The target was a rhodanese-like domain-containing protein from a Saprospiraceae bacterium.

Target sequence: MRFLFSFFIIFVLFSCKNNVADTVITDQHQQSERQITTNEPITKNIEADEAKKMLESNPDIMVLDVRTPEETNQGILQKAIIIDIYDPGFNAKIDQLDKEKTYIVYCAAGGRSATACQMMTEKGFKKLYNLSGGYRAWNK

Starting nanobody, numbered sequentially along the chain: QVQLVESGGGLVQVGGSLRLSCVVSGSISRFLLVGWYRQAPGKRREMVADINIDGIADYAGSVKGRFTISRDNAKKTSYLQMNNVKPEDTGVYYCRLIGGGHYWGQGTQVTVSS

Every structure and binding outcome here was predicted by computer, not measured.

We begin with L32→H + A57→E + Y59→F, which lowered the nanobody's predicted affinity. In CDR1, L32 had rested against T115 on a target helix, and histidine made no lasting contact in its place. In CDR2, position 57 only grazed the target's A109 either way, while position 59 lost a faint touch with the target's R136. Losing the leucine contact may have mattered most, though the mutations were not separated. The starting design remained the current lead.

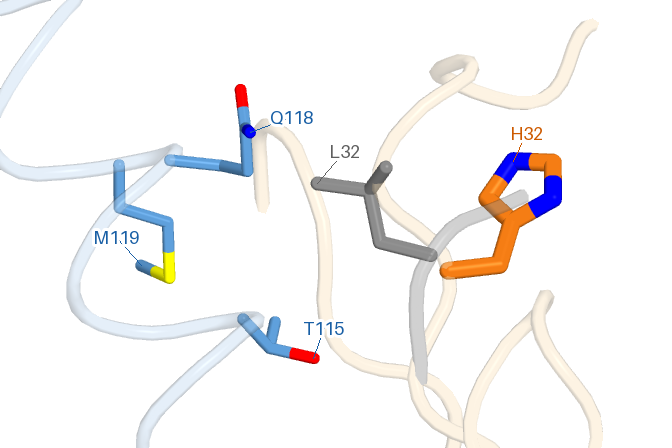
L32→H beside target T115, Q118 and M119, with the old side chain in gray, the new one in orange and target residues in blue. Only one of the repeated predictions is pictured each time, with dashes for its possible hydrogen bonds; the text follows the consensus of the predictions, so the two can differ.

L32→K + D50→N came out far behind in the prediction. D50, in CDR2, had lain against the target's Y86 and R112, hydrogen-bonding to the tyrosine and forming a salt bridge with the arginine. The variant removed that negative charge and put a positive one where leucine had met target T115. Either could have hurt, but the complex was too uncertain to tell.

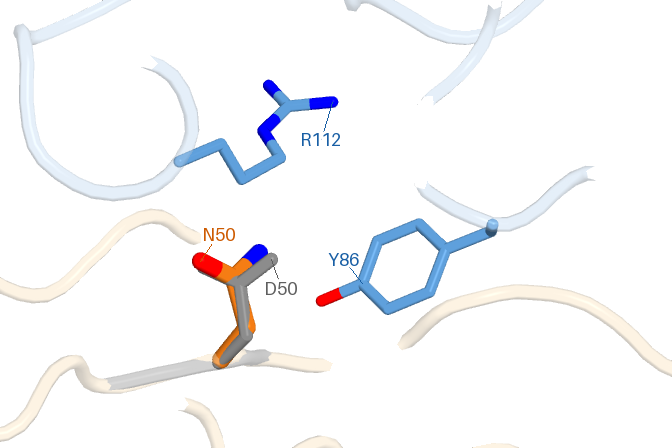
D50→N near target Y86 and R112, with the variant overlaid on the earlier design's pose.

With L33→D + Y59→L + R96→F, predicted affinity was higher. L33, in CDR1, had touched the target's I85, Y86, R112 and T115. Aspartate kept only T115, but added a hydrogen bond to it. In CDR3, phenylalanine gave up arginine's hydrogen bond to the backbone of target Y86 while staying against that residue, plausibly a good place for an aromatic ring. L59 had no steady partner. Elsewhere, framework M47 reached Y86, and D50 lost its salt bridge. The credit belonged to the three mutations together, and this variant became the current lead.

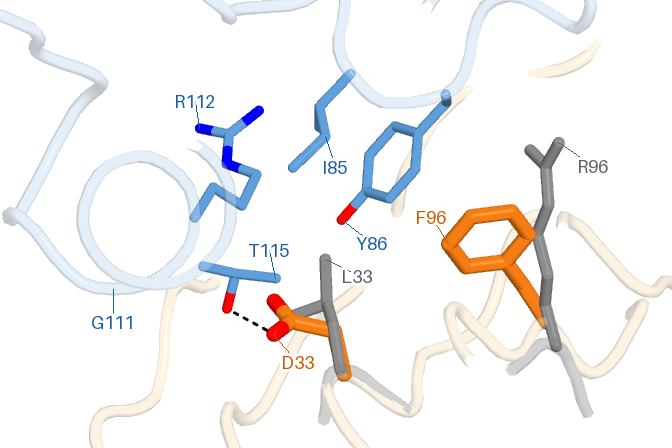
L33→D and R96→F among target I85, Y86, G111, R112 and T115.

Predicted affinity fell sharply for L32→V + D50→G + N52→M. In CDR2, N52 had sat against the target's G111 and hydrogen-bonded to its backbone, something a methionine side chain cannot do in the same way. Glycine removed the side chain that bonded to target Y86, and valine shortened the reach toward target T115. No reliable binding arrangement emerged, so the blame could not be divided.

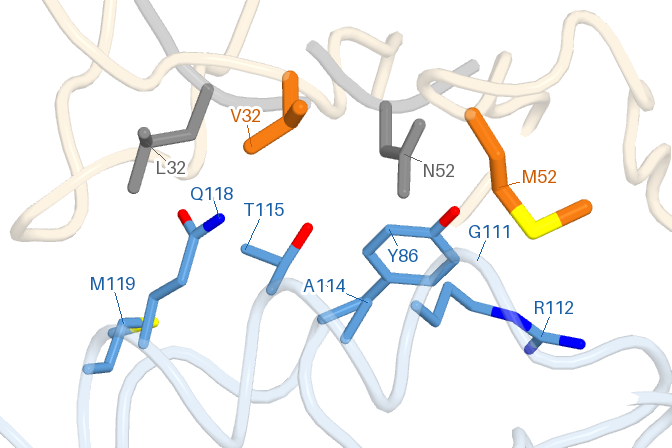
N52→M and L32→V with target Y86, G111, R112, A114, T115, Q118 and M119.

D50→T on its own came out about level in the prediction. Threonine kept the hydrogen bond and contact with target Y86 but no longer touched R112. The binder's D33 picked up its own hydrogen bond to Y86, and M47 moved from Y86 to target T68. So in this background, where D50 had no salt bridge to lose, a small neutral hydrogen-bonding residue seemed enough. The current lead kept its aspartate.

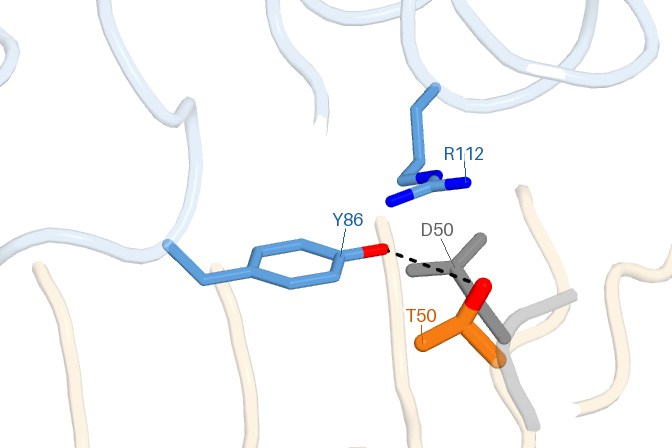
D50→T beside target Y86 and R112.

D58→Y + I98→V came out ahead in the prediction. D58, in CDR2, had formed a salt bridge with the target's R112, but it also sat near the like charge of E71. Tyrosine replaced that repulsion with a hydrogen bond to E71 and lay against the target's A108 and R136. In CDR3, the shorter valine kept target Y86 and M119 and let go of I85. The binder's D33 also bonded to Y86, and M47 reached target T68. Relief of the repulsion is an appealing explanation, although the tyrosine was not tested alone. Both mutations went into the current lead.

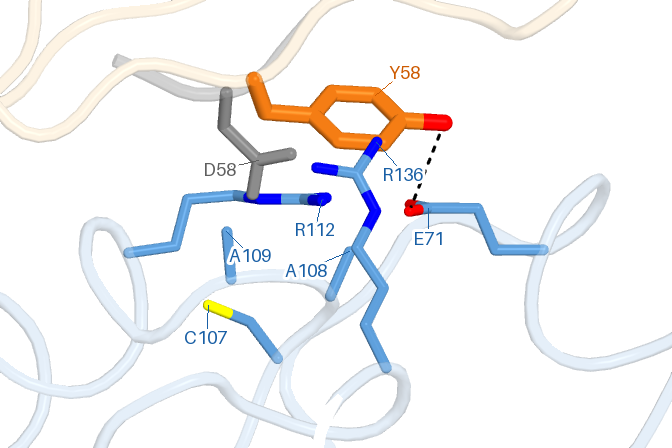
D58→Y among target E71, C107, A108, A109, R112 and R136.

The single mutation H102→M gave a much lower predicted affinity. This CDR3 histidine had hydrogen-bonded to the backbone of target I85 while leaning on Y86. With methionine, the nanobody could not be placed with confidence. I would infer that this target loop favored a ring with a polar nitrogen over a flexible, greasy chain.

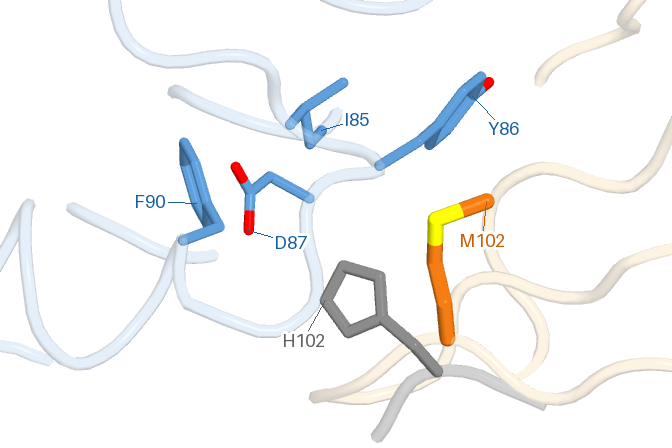
H102→M near target I85, Y86, D87 and F90, with the variant overlaid on the earlier design's pose.

R30→N + D50→M + N52→F finished well behind in the prediction. In CDR1, position 30 traded a salt bridge with target E122 for a hydrogen bond. M50 still touched target Y86 but lost both the hydrogen bond to it and the R112 salt bridge, which had returned in the current lead. F52 spread over the target's Y86, G111 and R112 without asparagine's backbone bond. The binder shifted, and its Y58 came away from target E71 and A108. Added nonpolar bulk apparently did not repay the lost polar interactions.

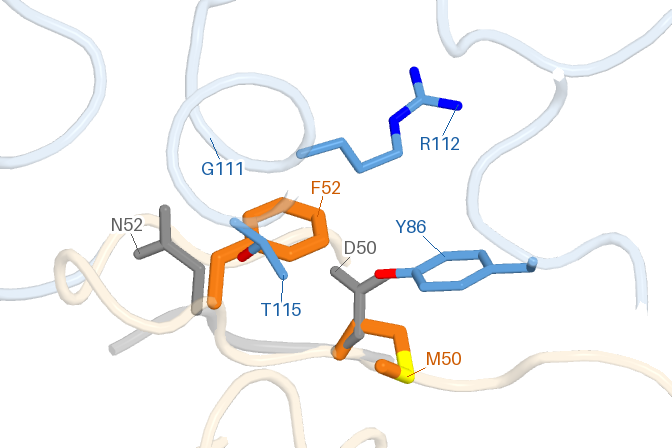
N52→F and D50→M with target Y86, G111, R112 and T115, the old binder overlaid on the new pose.

For L32→N + F96→L, predicted affinity was again far lower. A polar amide replaced the leucine against target T115, and an aliphatic side chain replaced the ring against target Y86. Both mutations could have weakened nonpolar contact, but there was no trustworthy complex in which to check.

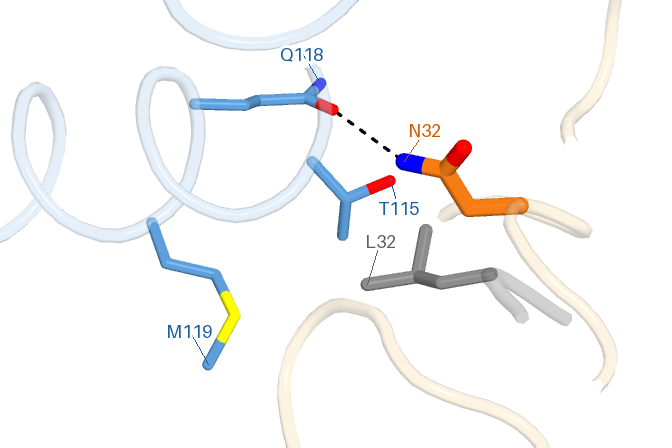
L32→N beside target T115, Q118 and M119.

D50→A + I56→Y dropped far behind in the prediction. Alanine still touched target Y86, but without the hydrogen bond or the salt bridge to R112. In CDR2, the larger Y56 met only target G111, as isoleucine had. The binder's Y58 moved from the target's E71 and A108 toward T68 and R112, M47 left T68, and H102 reached target F90. Those new contacts seemingly could not make up for the missing polar ones.

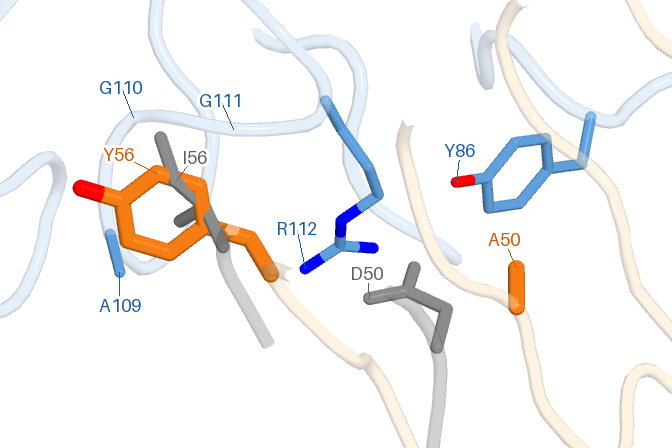
D50→A and I56→Y among target Y86, A109, G110, G111 and R112.

Y58→F + F96→W lowered predicted affinity steeply. Both positions stayed aromatic, yet no dependable complex was found. Position 58 lost the hydroxyl that had bonded to target E71, and position 96 brought a larger ring to target Y86. This variant alone could not say which mattered.

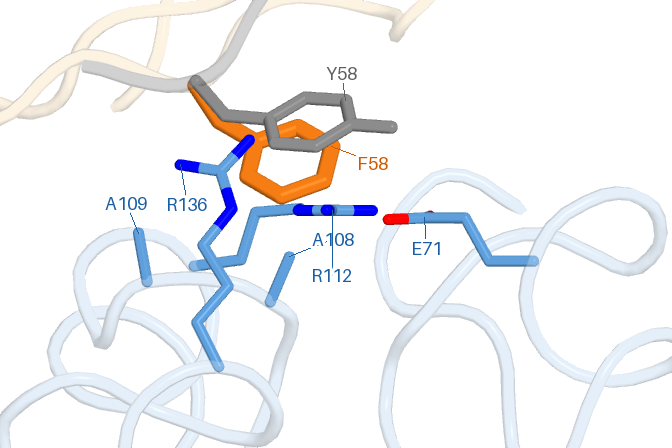
Y58→F near target E71, A108, A109, R112 and R136, with the variant overlaid on the earlier design's pose.

The prediction put N52→G + F96→Y + V98→L far behind the current lead. Glycine lost asparagine's hold on target G111. Y96 stayed against target Y86, and L98 touched I85 and Y86 where valine had touched Y86 and M119. The binder also shifted, and its H102 lost the bond to the I85 backbone. The missing asparagine or the added hydroxyl might have unsettled the fit.

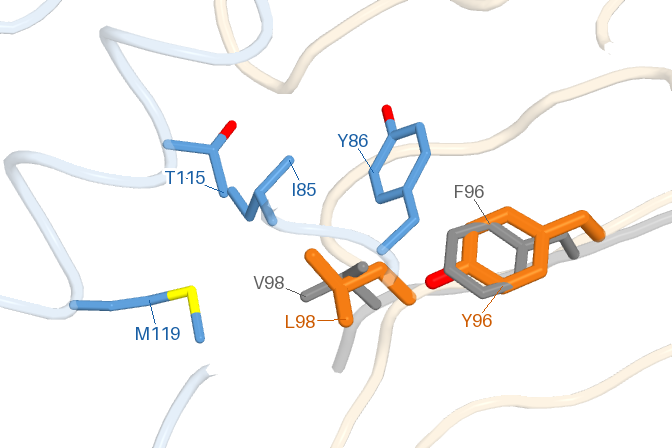
V98→L and F96→Y with target I85, Y86, T115 and M119.

V98→L by itself raised predicted affinity. Leucine again exchanged target M119 for I85 while keeping Y86, and this time the binder's H102 gained contact with target D87. The longer side chain probably seated CDR3 better along that loop. This also suggested that the previous variant had suffered from the mutations at 52 or 96, or from the combination. The leucine variant became the current lead.

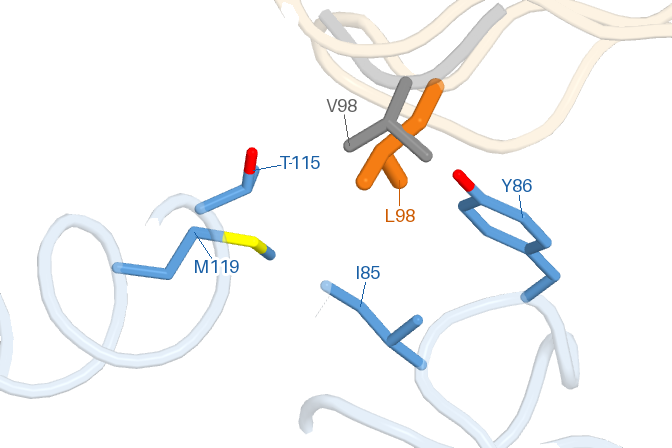
V98→L among target I85, Y86, T115 and M119.

With F96→W alone, predicted affinity was much lower. Phenylalanine had lain against target Y86, and tryptophan left the binder's placement uncertain. The double ring may simply have been too large there, which could also account for the earlier result with Y58→F + F96→W.

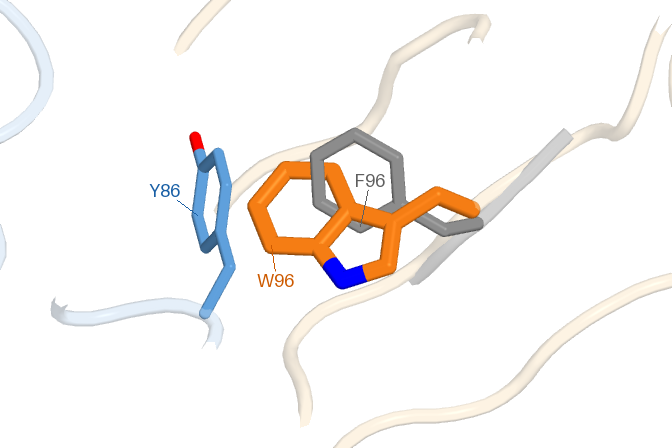
F96→W beside target Y86, with the variant overlaid on the earlier design's pose.

F96→S likewise came out far behind in the prediction, again without a credible complex. Serine removed most of the surface that had met target Y86. With both a larger and a smaller residue faring badly, the position appeared to need a fairly close fit.

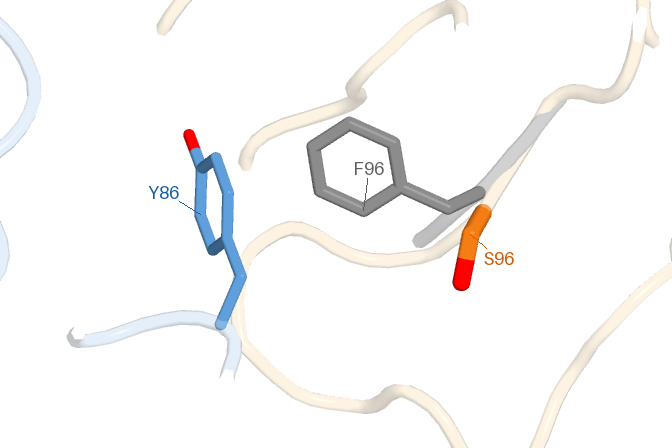
F96→S beside target Y86, with the variant overlaid on the earlier design's pose.

R30→G + Y58→D + F96→R brought a large drop in predicted affinity. Glycine abolished the salt bridge to target E122, and the other mutations restored starting residues. D58 formed salt bridges with the target's R112 and R136 and bonded to the A109 backbone, but faced E71 again. R96 regained its bond to the Y86 backbone. Elsewhere, the binder's G35 backbone bonded to Y86 and its R44 paired with target E70, while D33 left Y86 and L32 left target M119. Extra charge pairs were evidently no guarantee of a better prediction.

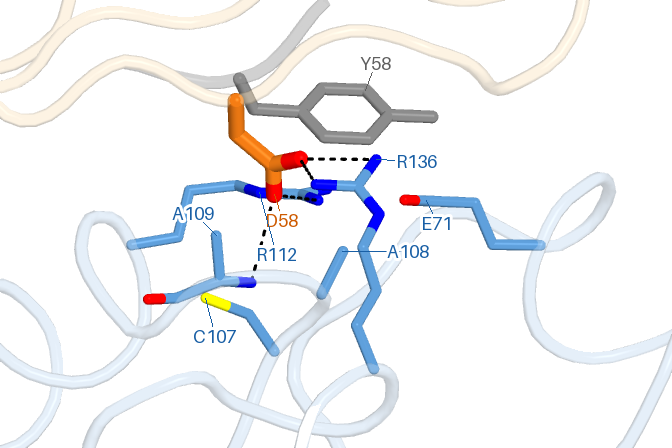
Y58→D among target E71, C107, A108, A109, R112 and R136.

D50→Y left predicted affinity far lower. Aspartate had been hydrogen-bonded to target Y86 and salt-bridged to R112, and with tyrosine no convincing complex formed. Since threonine had been tolerated earlier, crowding seems a likelier cause than loss of charge alone.

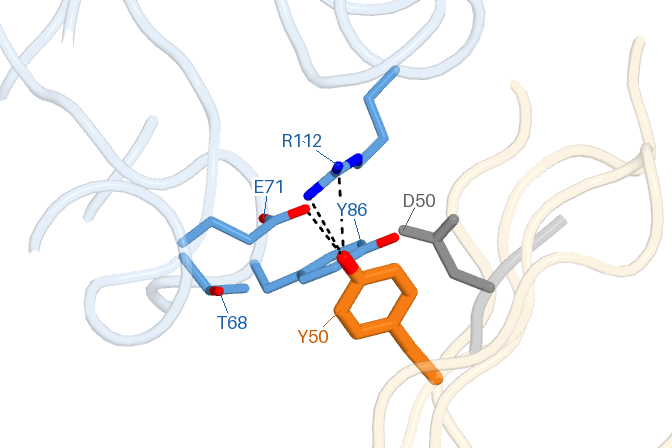
D50→Y with target T68, E71, Y86 and R112.

The best design overall was therefore the one reached with V98→L, which differed from the start by L33→D + D58→Y + Y59→L + R96→F + I98→L. Its predicted affinity was far higher than the starting nanobody's, and its interface was modelled with confidence.

Final sequence: QVQLVESGGGLVQVGGSLRLSCVVSGSISRFLDVGWYRQAPGKRREMVADINIDGIAYLAGSVKGRFTISRDNAKKTSYLQMNNVKPEDTGVYYCFLLGGGHYWGQGTQVTVSS

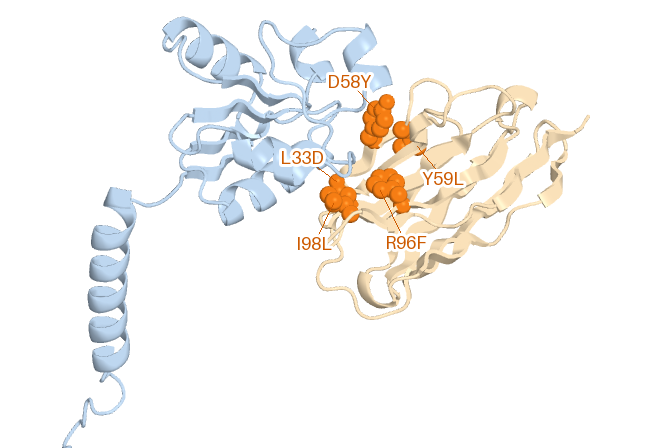
The whole final complex, with the target in pale blue, the binder in pale orange and side chains that differ from the start as orange spheres.

So what did this target want? Above all, the predictions favored surrounding its loop residue Y86. The binder's M47, F96, L98 and H102 lay against it, while D33 and D50 supplied hydrogen bonds. Phenylalanine suited position 96, leucine did better than valine at 98, and histidine at 102 bonded to the backbone of target I85 and D87. Position 50 appeared to need a small hydrogen-bonding side chain, with aspartate also able to pair with target R112.

Along the target's helices, the favored design kept the binder's L32 against T115 and M119, D33 bonded to T115, N52 bonded to the G111 backbone and R30 paired with E122. It also placed Y58 against target A108 and R136, although the hydrogen bond to E71 did not persist. These preferences were less certain, because those positions only ever changed in combination.

The predictions argued most clearly against tyrosine at binder position 50, tryptophan or serine at 96, and methionine at 102. More tentatively, they discouraged replacing L32 or N52, stripping the polar group from position 50, and putting an acid at 58 beside the target's E71.